A nanobody against a Fido domain protein

The target is a Fido domain-containing protein from Alphaproteobacteria. Its site consists of two helical stretches and the loop between them.

Target sequence: MKPPVWVPLAAVFVIHDRQIARHGGGAGLRDRALLESGCSRPLNLWAYGSPSLEELSAAYAFGIVKAHAFIDGNKRTAFVTAITFLRLNDLVFRPDPVGGVQMMEGLAAGTVSEADFATWLQEGTTPLAS

Starting nanobody: QVQLQESGGGLVQAGGSLRLSCAASGTSLILLKMGWYRQAPGKERELVAGIIFRTRKDYADSVKSRFTISRDNAKNTVYLQMNSLKPEDTAVYYCAAKGPGGKKYQYWGQGTQVTVSS

Predicted complex (target, then binder):
Amino acid sequence: MKPPVWVPLAAVFVIHDRQIARHGGGAGLRDRALLESGCSRPLNLWAYGSPSLEELSAAYAFGIVKAHAFIDGNKRTAFVTAITFLRLNDLVFRPDPVGGVQMMEGLAAGTVSEADFATWLQEGTTPLAS
Amino acid sequence: QVQLQESGGGLVQAGGSLRLSCAASGTSLILLKMGWYRQAPGKERELVAGIIFRTRKDYADSVKSRFTISRDNAKNTVYLQMNSLKPEDTAVYYCAAKGPGGKKYQYWGQGTQVTVSS
Repeated sequence: MKPPVWVPLAAVFVIHDRQIARHGGGAGLRDRALLESGCSRPLNLWAYGSPSLEELSAAYAFGIVKAHAFIDGNKRTAFVTAITFLRLNDLVFRPDPVGGVQMMEGLAAGTVSEADFATWLQEGTTPLAS
Repeated sequence: QVQLQESGGGLVQAGGSLRLSCAASGTSLILLKMGWYRQAPGKERELVAGIIFRTRKDYADSVKSRFTISRDNAKNTVYLQMNSLKPEDTAVYYCAAKGPGGKKYQYWGQGTQVTVSS
């Protein structure tokens, strides 16, 4: 019913900058149009269906990681964006760090589907306490 | 290395019930999918039931409504509750699991025999 709080594209760039600063790698954006398209995936799901917040979060992760629009940091930016989306919508997801790497590597390689990633988020997501 | 250990097989009369268990050990690897396959003599191994994490379940048409797959809160043990068993359910039942790094089930148990007598 209530529209989700979306992650602004500007916030995705801030997230990416932080991932590069914290973990290294080359800064830079290869293709802005691909990033915008990847970030549009959750909005398109919302417009034409009844997705859960976790399905929308998985769509952010999938859209960004598959777009591969940055020189480096695509997996980490995708994951942190997805977690940020959940938090903006009053949900907390705090996975084991090793599990997070495994799932993002699988999502990027196509061995973890977007639907399976959404199921993983659903099983680990809790409401934010007031 | 991931190891899968089945238990709960045996001999049962038609109409009876069994519960199979499969425990995974040897890693902190996420097991996205776990499932049960079966193979009768002279036949190909077939999927019986699968579960993604704890909630998304799938069943072969031949066992739908009679078998129930479940997975405990630790996500390292999967169960197959088999009710209203029939002679055609006689097979070796194998537990299988898939991690995030492959497209197919990568890990397999040794199998447990289920025999349903008429």

All structures and binding effects here are computed, not measured. Numbering runs sequentially along each chain, following no antibody scheme. Each variant is made from, and compared with, the reference: the best design so far, initially the starting nanobody.

1. Problem: What is the verdict on asparagine in place of Arg56, in the binder's CDR2 loop? Solution: Highly detrimental, by prediction. Arg56 forms a salt bridge with the target's Asp116 and lies against its Thr119, making a hydrogen bond there. Short, neutral asparagine probably lacks the reach and charge for this, and no reliable bound structure emerges.

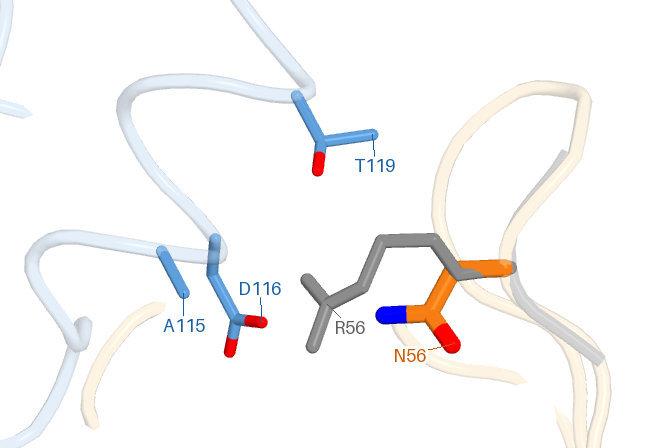
Asparagine (orange) in place of Arg56 (gray), laid onto the reference pose, with target Ala115, Asp116 and Thr119 in blue. In every panel, a dashed line is a polar contact in that particular model; the description keeps to bonds found in a majority of the models.

2. Problem: What would you expect lysine in place of Arg54, in CDR2, to do to binding, if anything? Solution: Probably nothing; the predictions are about even, so Arg54 stays. Lysine keeps the backbone hydrogen bond to the target's Glu123 but loses arginine's salt bridge and packing there. New contacts may compensate: binder Ser28 with target Gln102, and binder Thr55 with Glu123.

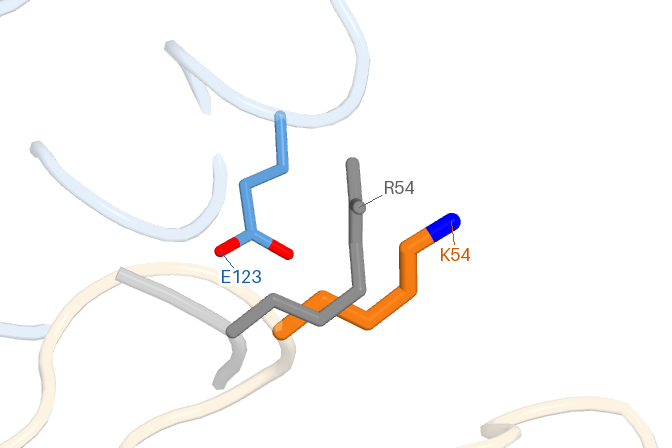
Lysine in place of Arg54, beside target Glu123.

3. Problem: If built, would a variant with valine in place of Ile30, in CDR1, beat the reference? Solution: Probably not; it is predicted to fall far short. Ile30 rests on the target's Gly99 and Met103, and its backbone hydrogen-bonds to target Gln102. Valine is only one carbon smaller, yet the binder's placement becomes uncertain, suggesting that this nonpolar patch needs isoleucine's full length.

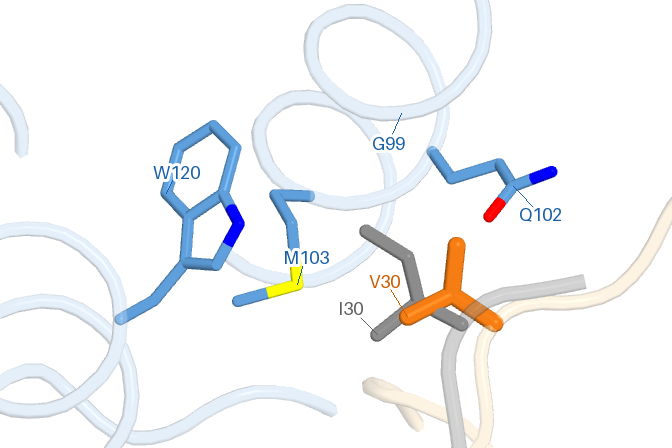
Valine in place of Ile30, laid onto the reference pose, with target Gly99, Gln102 and Met103.

4. Problem: Could tryptophan in place of Phe53, in CDR2, cost the binder some grip? Solution: Yes, the predicted grip loosens sharply. Phe53 nestles against the target's Thr119, Trp120 and Glu123, whereas the variant finds no convincing fit. Tryptophan is also aromatic, but its larger double ring may be the wrong shape here.

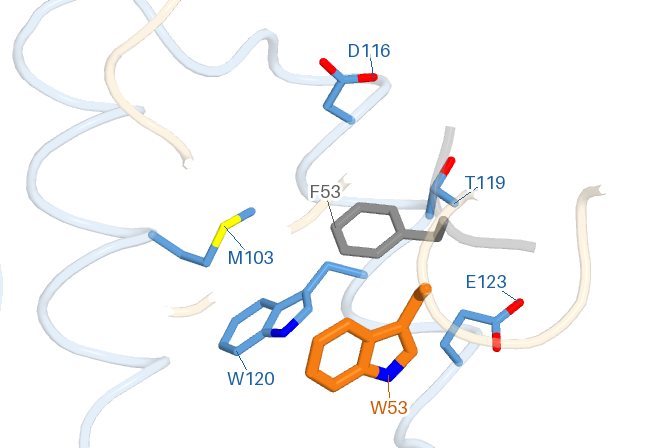
Tryptophan in place of Phe53, with target Thr119, Trp120 and Glu123.

5. Problem: What is the verdict on serine in place of Ile30, with aspartate in place of Lys104 in CDR3? Solution: Strongly detrimental, as computed, with no dependable pose. Small, polar serine would poorly cover the target's Gly99 and Met103. Lys104 has no lasting target contact, so position 30 is the likelier cause, although the charge reversal cannot be excluded.

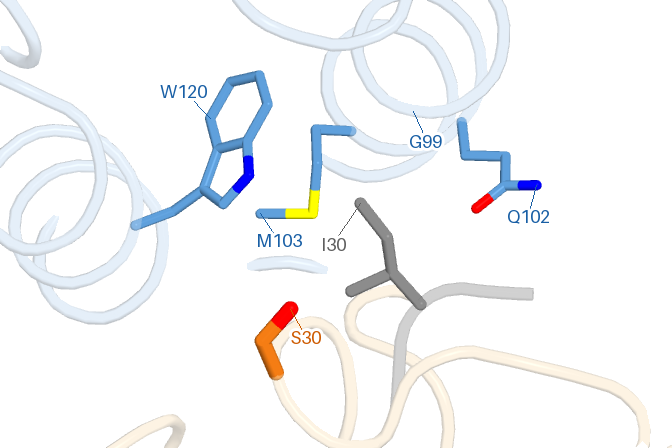
Serine in place of Ile30, laid onto the reference pose, with target Gly99, Gln102 and Met103.

6. Problem: What would you expect arginine in place of Leu32, in CDR1, to do to binding? Solution: Weaken it greatly, the prediction says. Leu32 sits against the target's Met103, Val112 and Asp116. Arginine could in principle pair with that aspartate, but no credible complex forms. Its long, charged side chain probably suits this partly nonpolar spot badly.

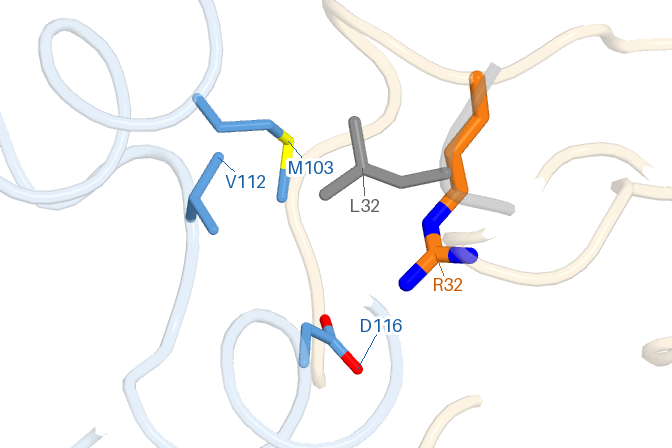
Arginine in place of Leu32, with target Met103, Val112 and Asp116.

7. Problem: Would a variant with lysine in place of Arg56 and leucine in place of Pro100, in CDR3, beat the reference? Solution: Probably not; its computed binding is far poorer, and its placement uncertain. Lysine keeps the charge but lacks arginine's branched tip for engaging the target's Asp116 and Thr119. Pro100 touches target Gln102 and Met103, with a backbone hydrogen bond to Thr111, and leucine may reshape that arrangement. Either substitution could be responsible.

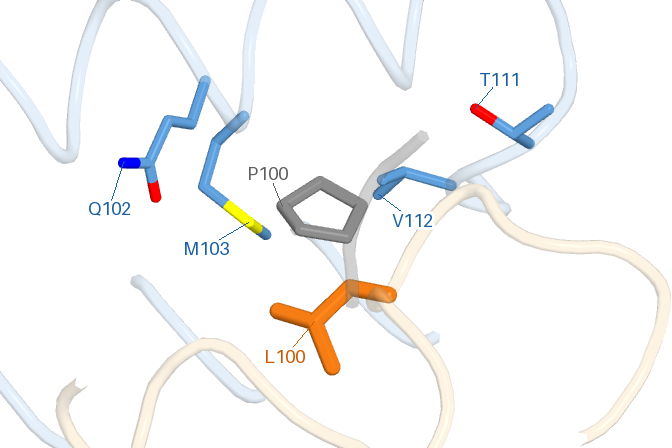
Leucine in place of Pro100, laid onto the reference pose, with target Gln102, Met103 and Thr111.

8. Problem: Could glycine in place of Leu32 cost the binder some grip? Solution: Yes, the modelled grip loosens greatly, leaving no trustworthy pose. Glycine has no side chain to lay against the target's Met103, Val112 and Asp116, and it may make CDR1 floppier. Taken with the arginine result, this suggests a need for moderate nonpolar bulk.

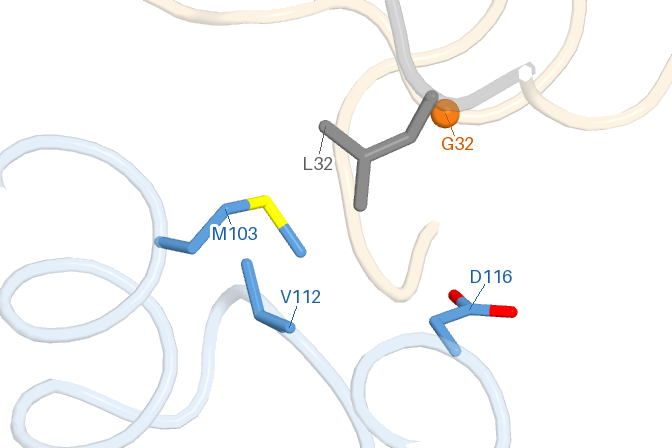
Glycine in place of Leu32, with target Met103, Val112 and Asp116.

9. Problem: What is the verdict on valine in place of Leu32, with arginine in place of Thr55 in CDR2? Solution: Beneficial, by prediction, and this variant becomes the reference. Val32 still meets the target's Met103 and Asp116, though no longer Val112. Thr55 only grazes target Thr119 and Glu123, whereas Arg55 lies along both and Gln122, hydrogen-bonding to the Gln122 backbone and forming a salt bridge with Glu123. Binder Ser28 and framework Asn73 also gain hydrogen bonds, to target Gln102 and Glu123 respectively. Arginine's reach and charge plausibly help, but neither substitution can be credited alone.

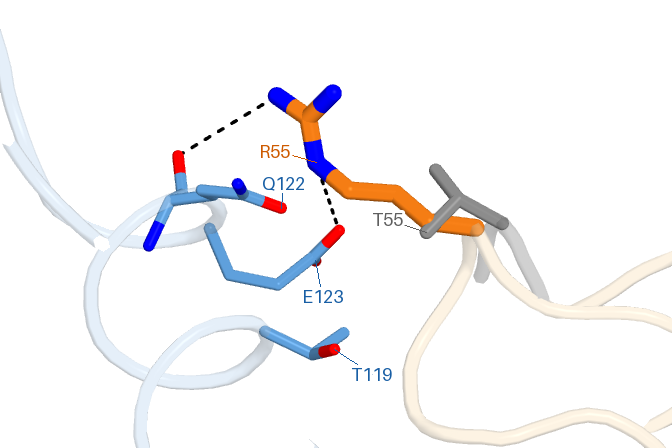
Arginine in place of Thr55, with target Thr119, Gln122 and Glu123.

10. Problem: What would you expect from arginine in place of Ser28, in CDR1, together with tryptophan in place of Phe53? Solution: Much weaker predicted binding. Arg28 keeps the backbone hydrogen bond to the target's Gln102 and adds a salt bridge with its Asp96. However, Trp53 lacks the contact Phe53 now makes with target Met103, and binder Ile52 loses target Asp116. Variant 4 makes tryptophan the likelier culprit; arginine's own effect is unknown.

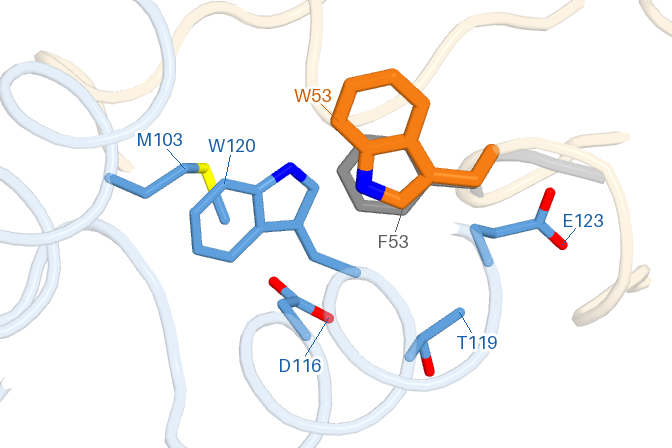
Tryptophan in place of Phe53, with target Met103, Asp116 and Trp120.

11. Problem: If built, would a variant with glycine in place of Pro100 beat the reference? Solution: Probably not; it is expected to fall far short. In this reference, Pro100 leans on the target's Gln102 and makes a backbone hydrogen bond to its Thr111. With glycine, no clear binding mode appears. Proline's ring may hold CDR3 in shape, as neither glycine nor leucine would.

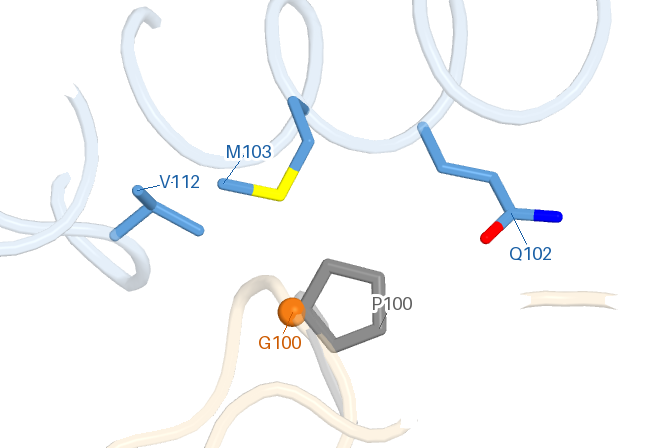
Glycine in place of Pro100, laid onto the reference pose, with target Gln102, Met103 and Val112.

12. Problem: Could alanine in place of Ser28 cost the binder some grip? Solution: No, the predicted grip tightens, and Ala28 joins the reference. Both residues hydrogen-bond to the target's Gln102 through their backbone, so serine's hydroxyl appears dispensable. The contacts do not explain the gain.

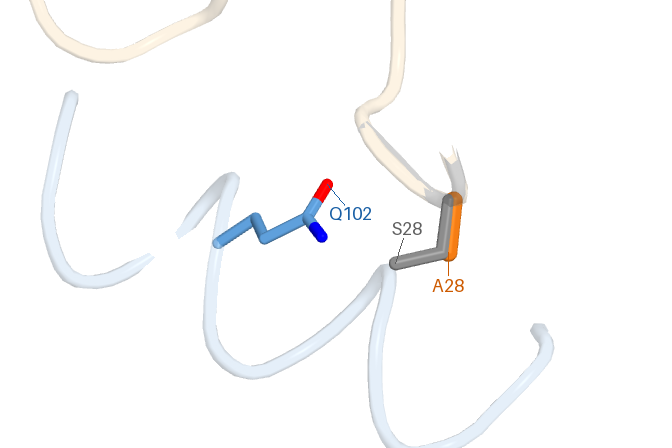
Alanine in place of Ser28, beside target Gln102.

13. Problem: What is the verdict on glycine in place of Ile30, with glutamine in place of Gly101 in CDR3? Solution: Severely detrimental, as modelled. Ile30 by now engages the target's Gly99, Gln102, Met103 and Trp120; glycine holds none of them steadily. Binder Ala28 and Val32 also lose target Gln102 and Met103, respectively. Gln101, like Gly101, merely brushes target Thr111. The losses point to CDR1, though both substitutions may contribute.

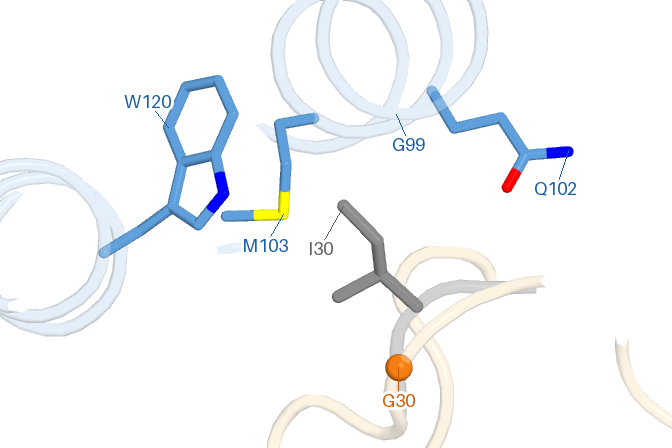
Glycine in place of Ile30, with target Gly99, Gln102, Met103 and Trp120.

14. Problem: What would you expect methionine in place of Gly101 to do to binding? Solution: Probably weaken it greatly; the computed complex becomes unreliable. Gly101 hardly meets the target's Thr111, so lost contacts do not explain this. The loop may need glycine's backbone freedom or lack room for a side chain, which could also apply to glutamine in variant 13.

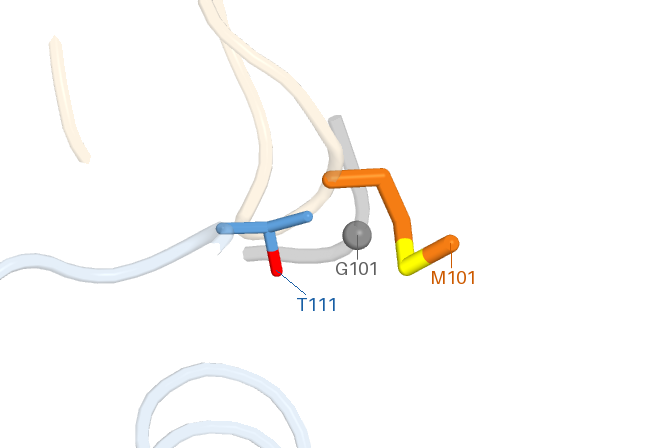
Methionine in place of Gly101, laid onto the reference pose, beside target Thr111.

15. Problem: Would tryptophan in place of Phe53 beat the present reference? Solution: Probably not; it is again predicted to fall far short. Like phenylalanine, it touches the target's Met103, Thr119, Trp120 and Glu123, and binder Arg56 even gains packing and a hydrogen bond with target Ala115. But binder Ala28, Ile30 and Val32 lose target Gln102, Trp120 and Met103, respectively. The larger ring may fit only by displacing CDR1.

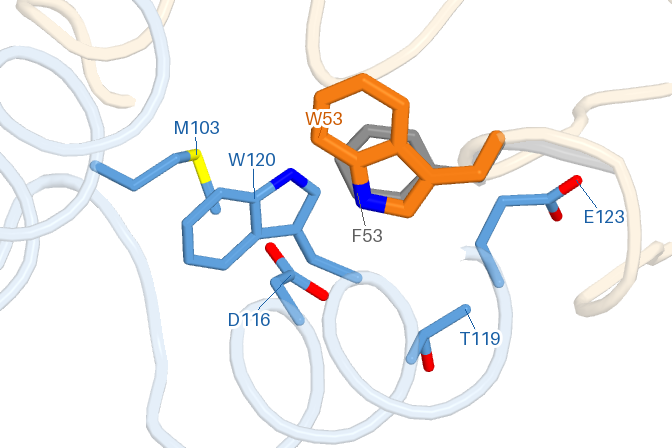
Tryptophan in place of Phe53, with target Met103, Thr119, Trp120 and Glu123.

The best design overall is variant 12, with alanine in place of Ser28, valine in place of Leu32 and arginine in place of Thr55. It is predicted to bind better than the starting nanobody, through a confidently modelled interface.

Final sequence: QVQLQESGGGLVQAGGSLRLSCAASGTALILVKMGWYRQAPGKERELVAGIIFRRRKDYADSVKSRFTISRDNAKNTVYLQMNSLKPEDTAVYYCAAKGPGGKKYQYWGQGTQVTVSS

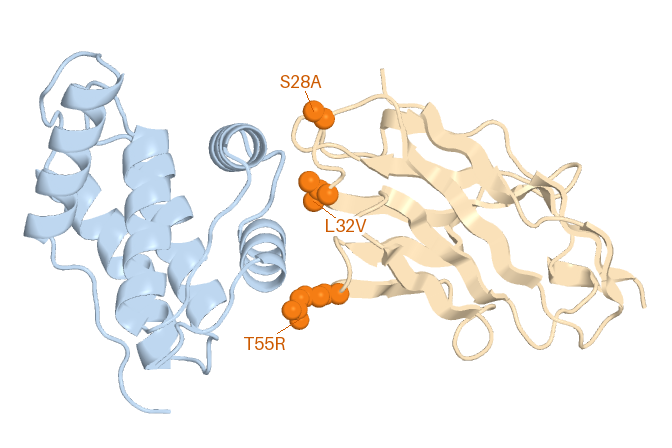
The final complex, with the target pale blue, the binder pale orange and the substituted side chains as orange spheres.

What, then, does this target want? Around its Met103 and Trp120, the predictions favor closely fitted nonpolar side chains on the binder: isoleucine at 30, valine or leucine at 32, and phenylalanine at 53. Along its acidic helix they favor long, positive ones, with Arg56 facing target Asp116, and Arg54 and Arg55 facing target Glu123; lysine is tolerated at 54. They also favor alanine over serine at binder position 28, and keeping Pro100 and Gly101 in CDR3.

The predictions argue against shrinking Ile30, enlarging Phe53 to tryptophan, putting glycine or arginine at 32, or giving up arginine at 56. Even an added salt bridge or hydrogen bond need not improve computed binding when the nonpolar fit suffers.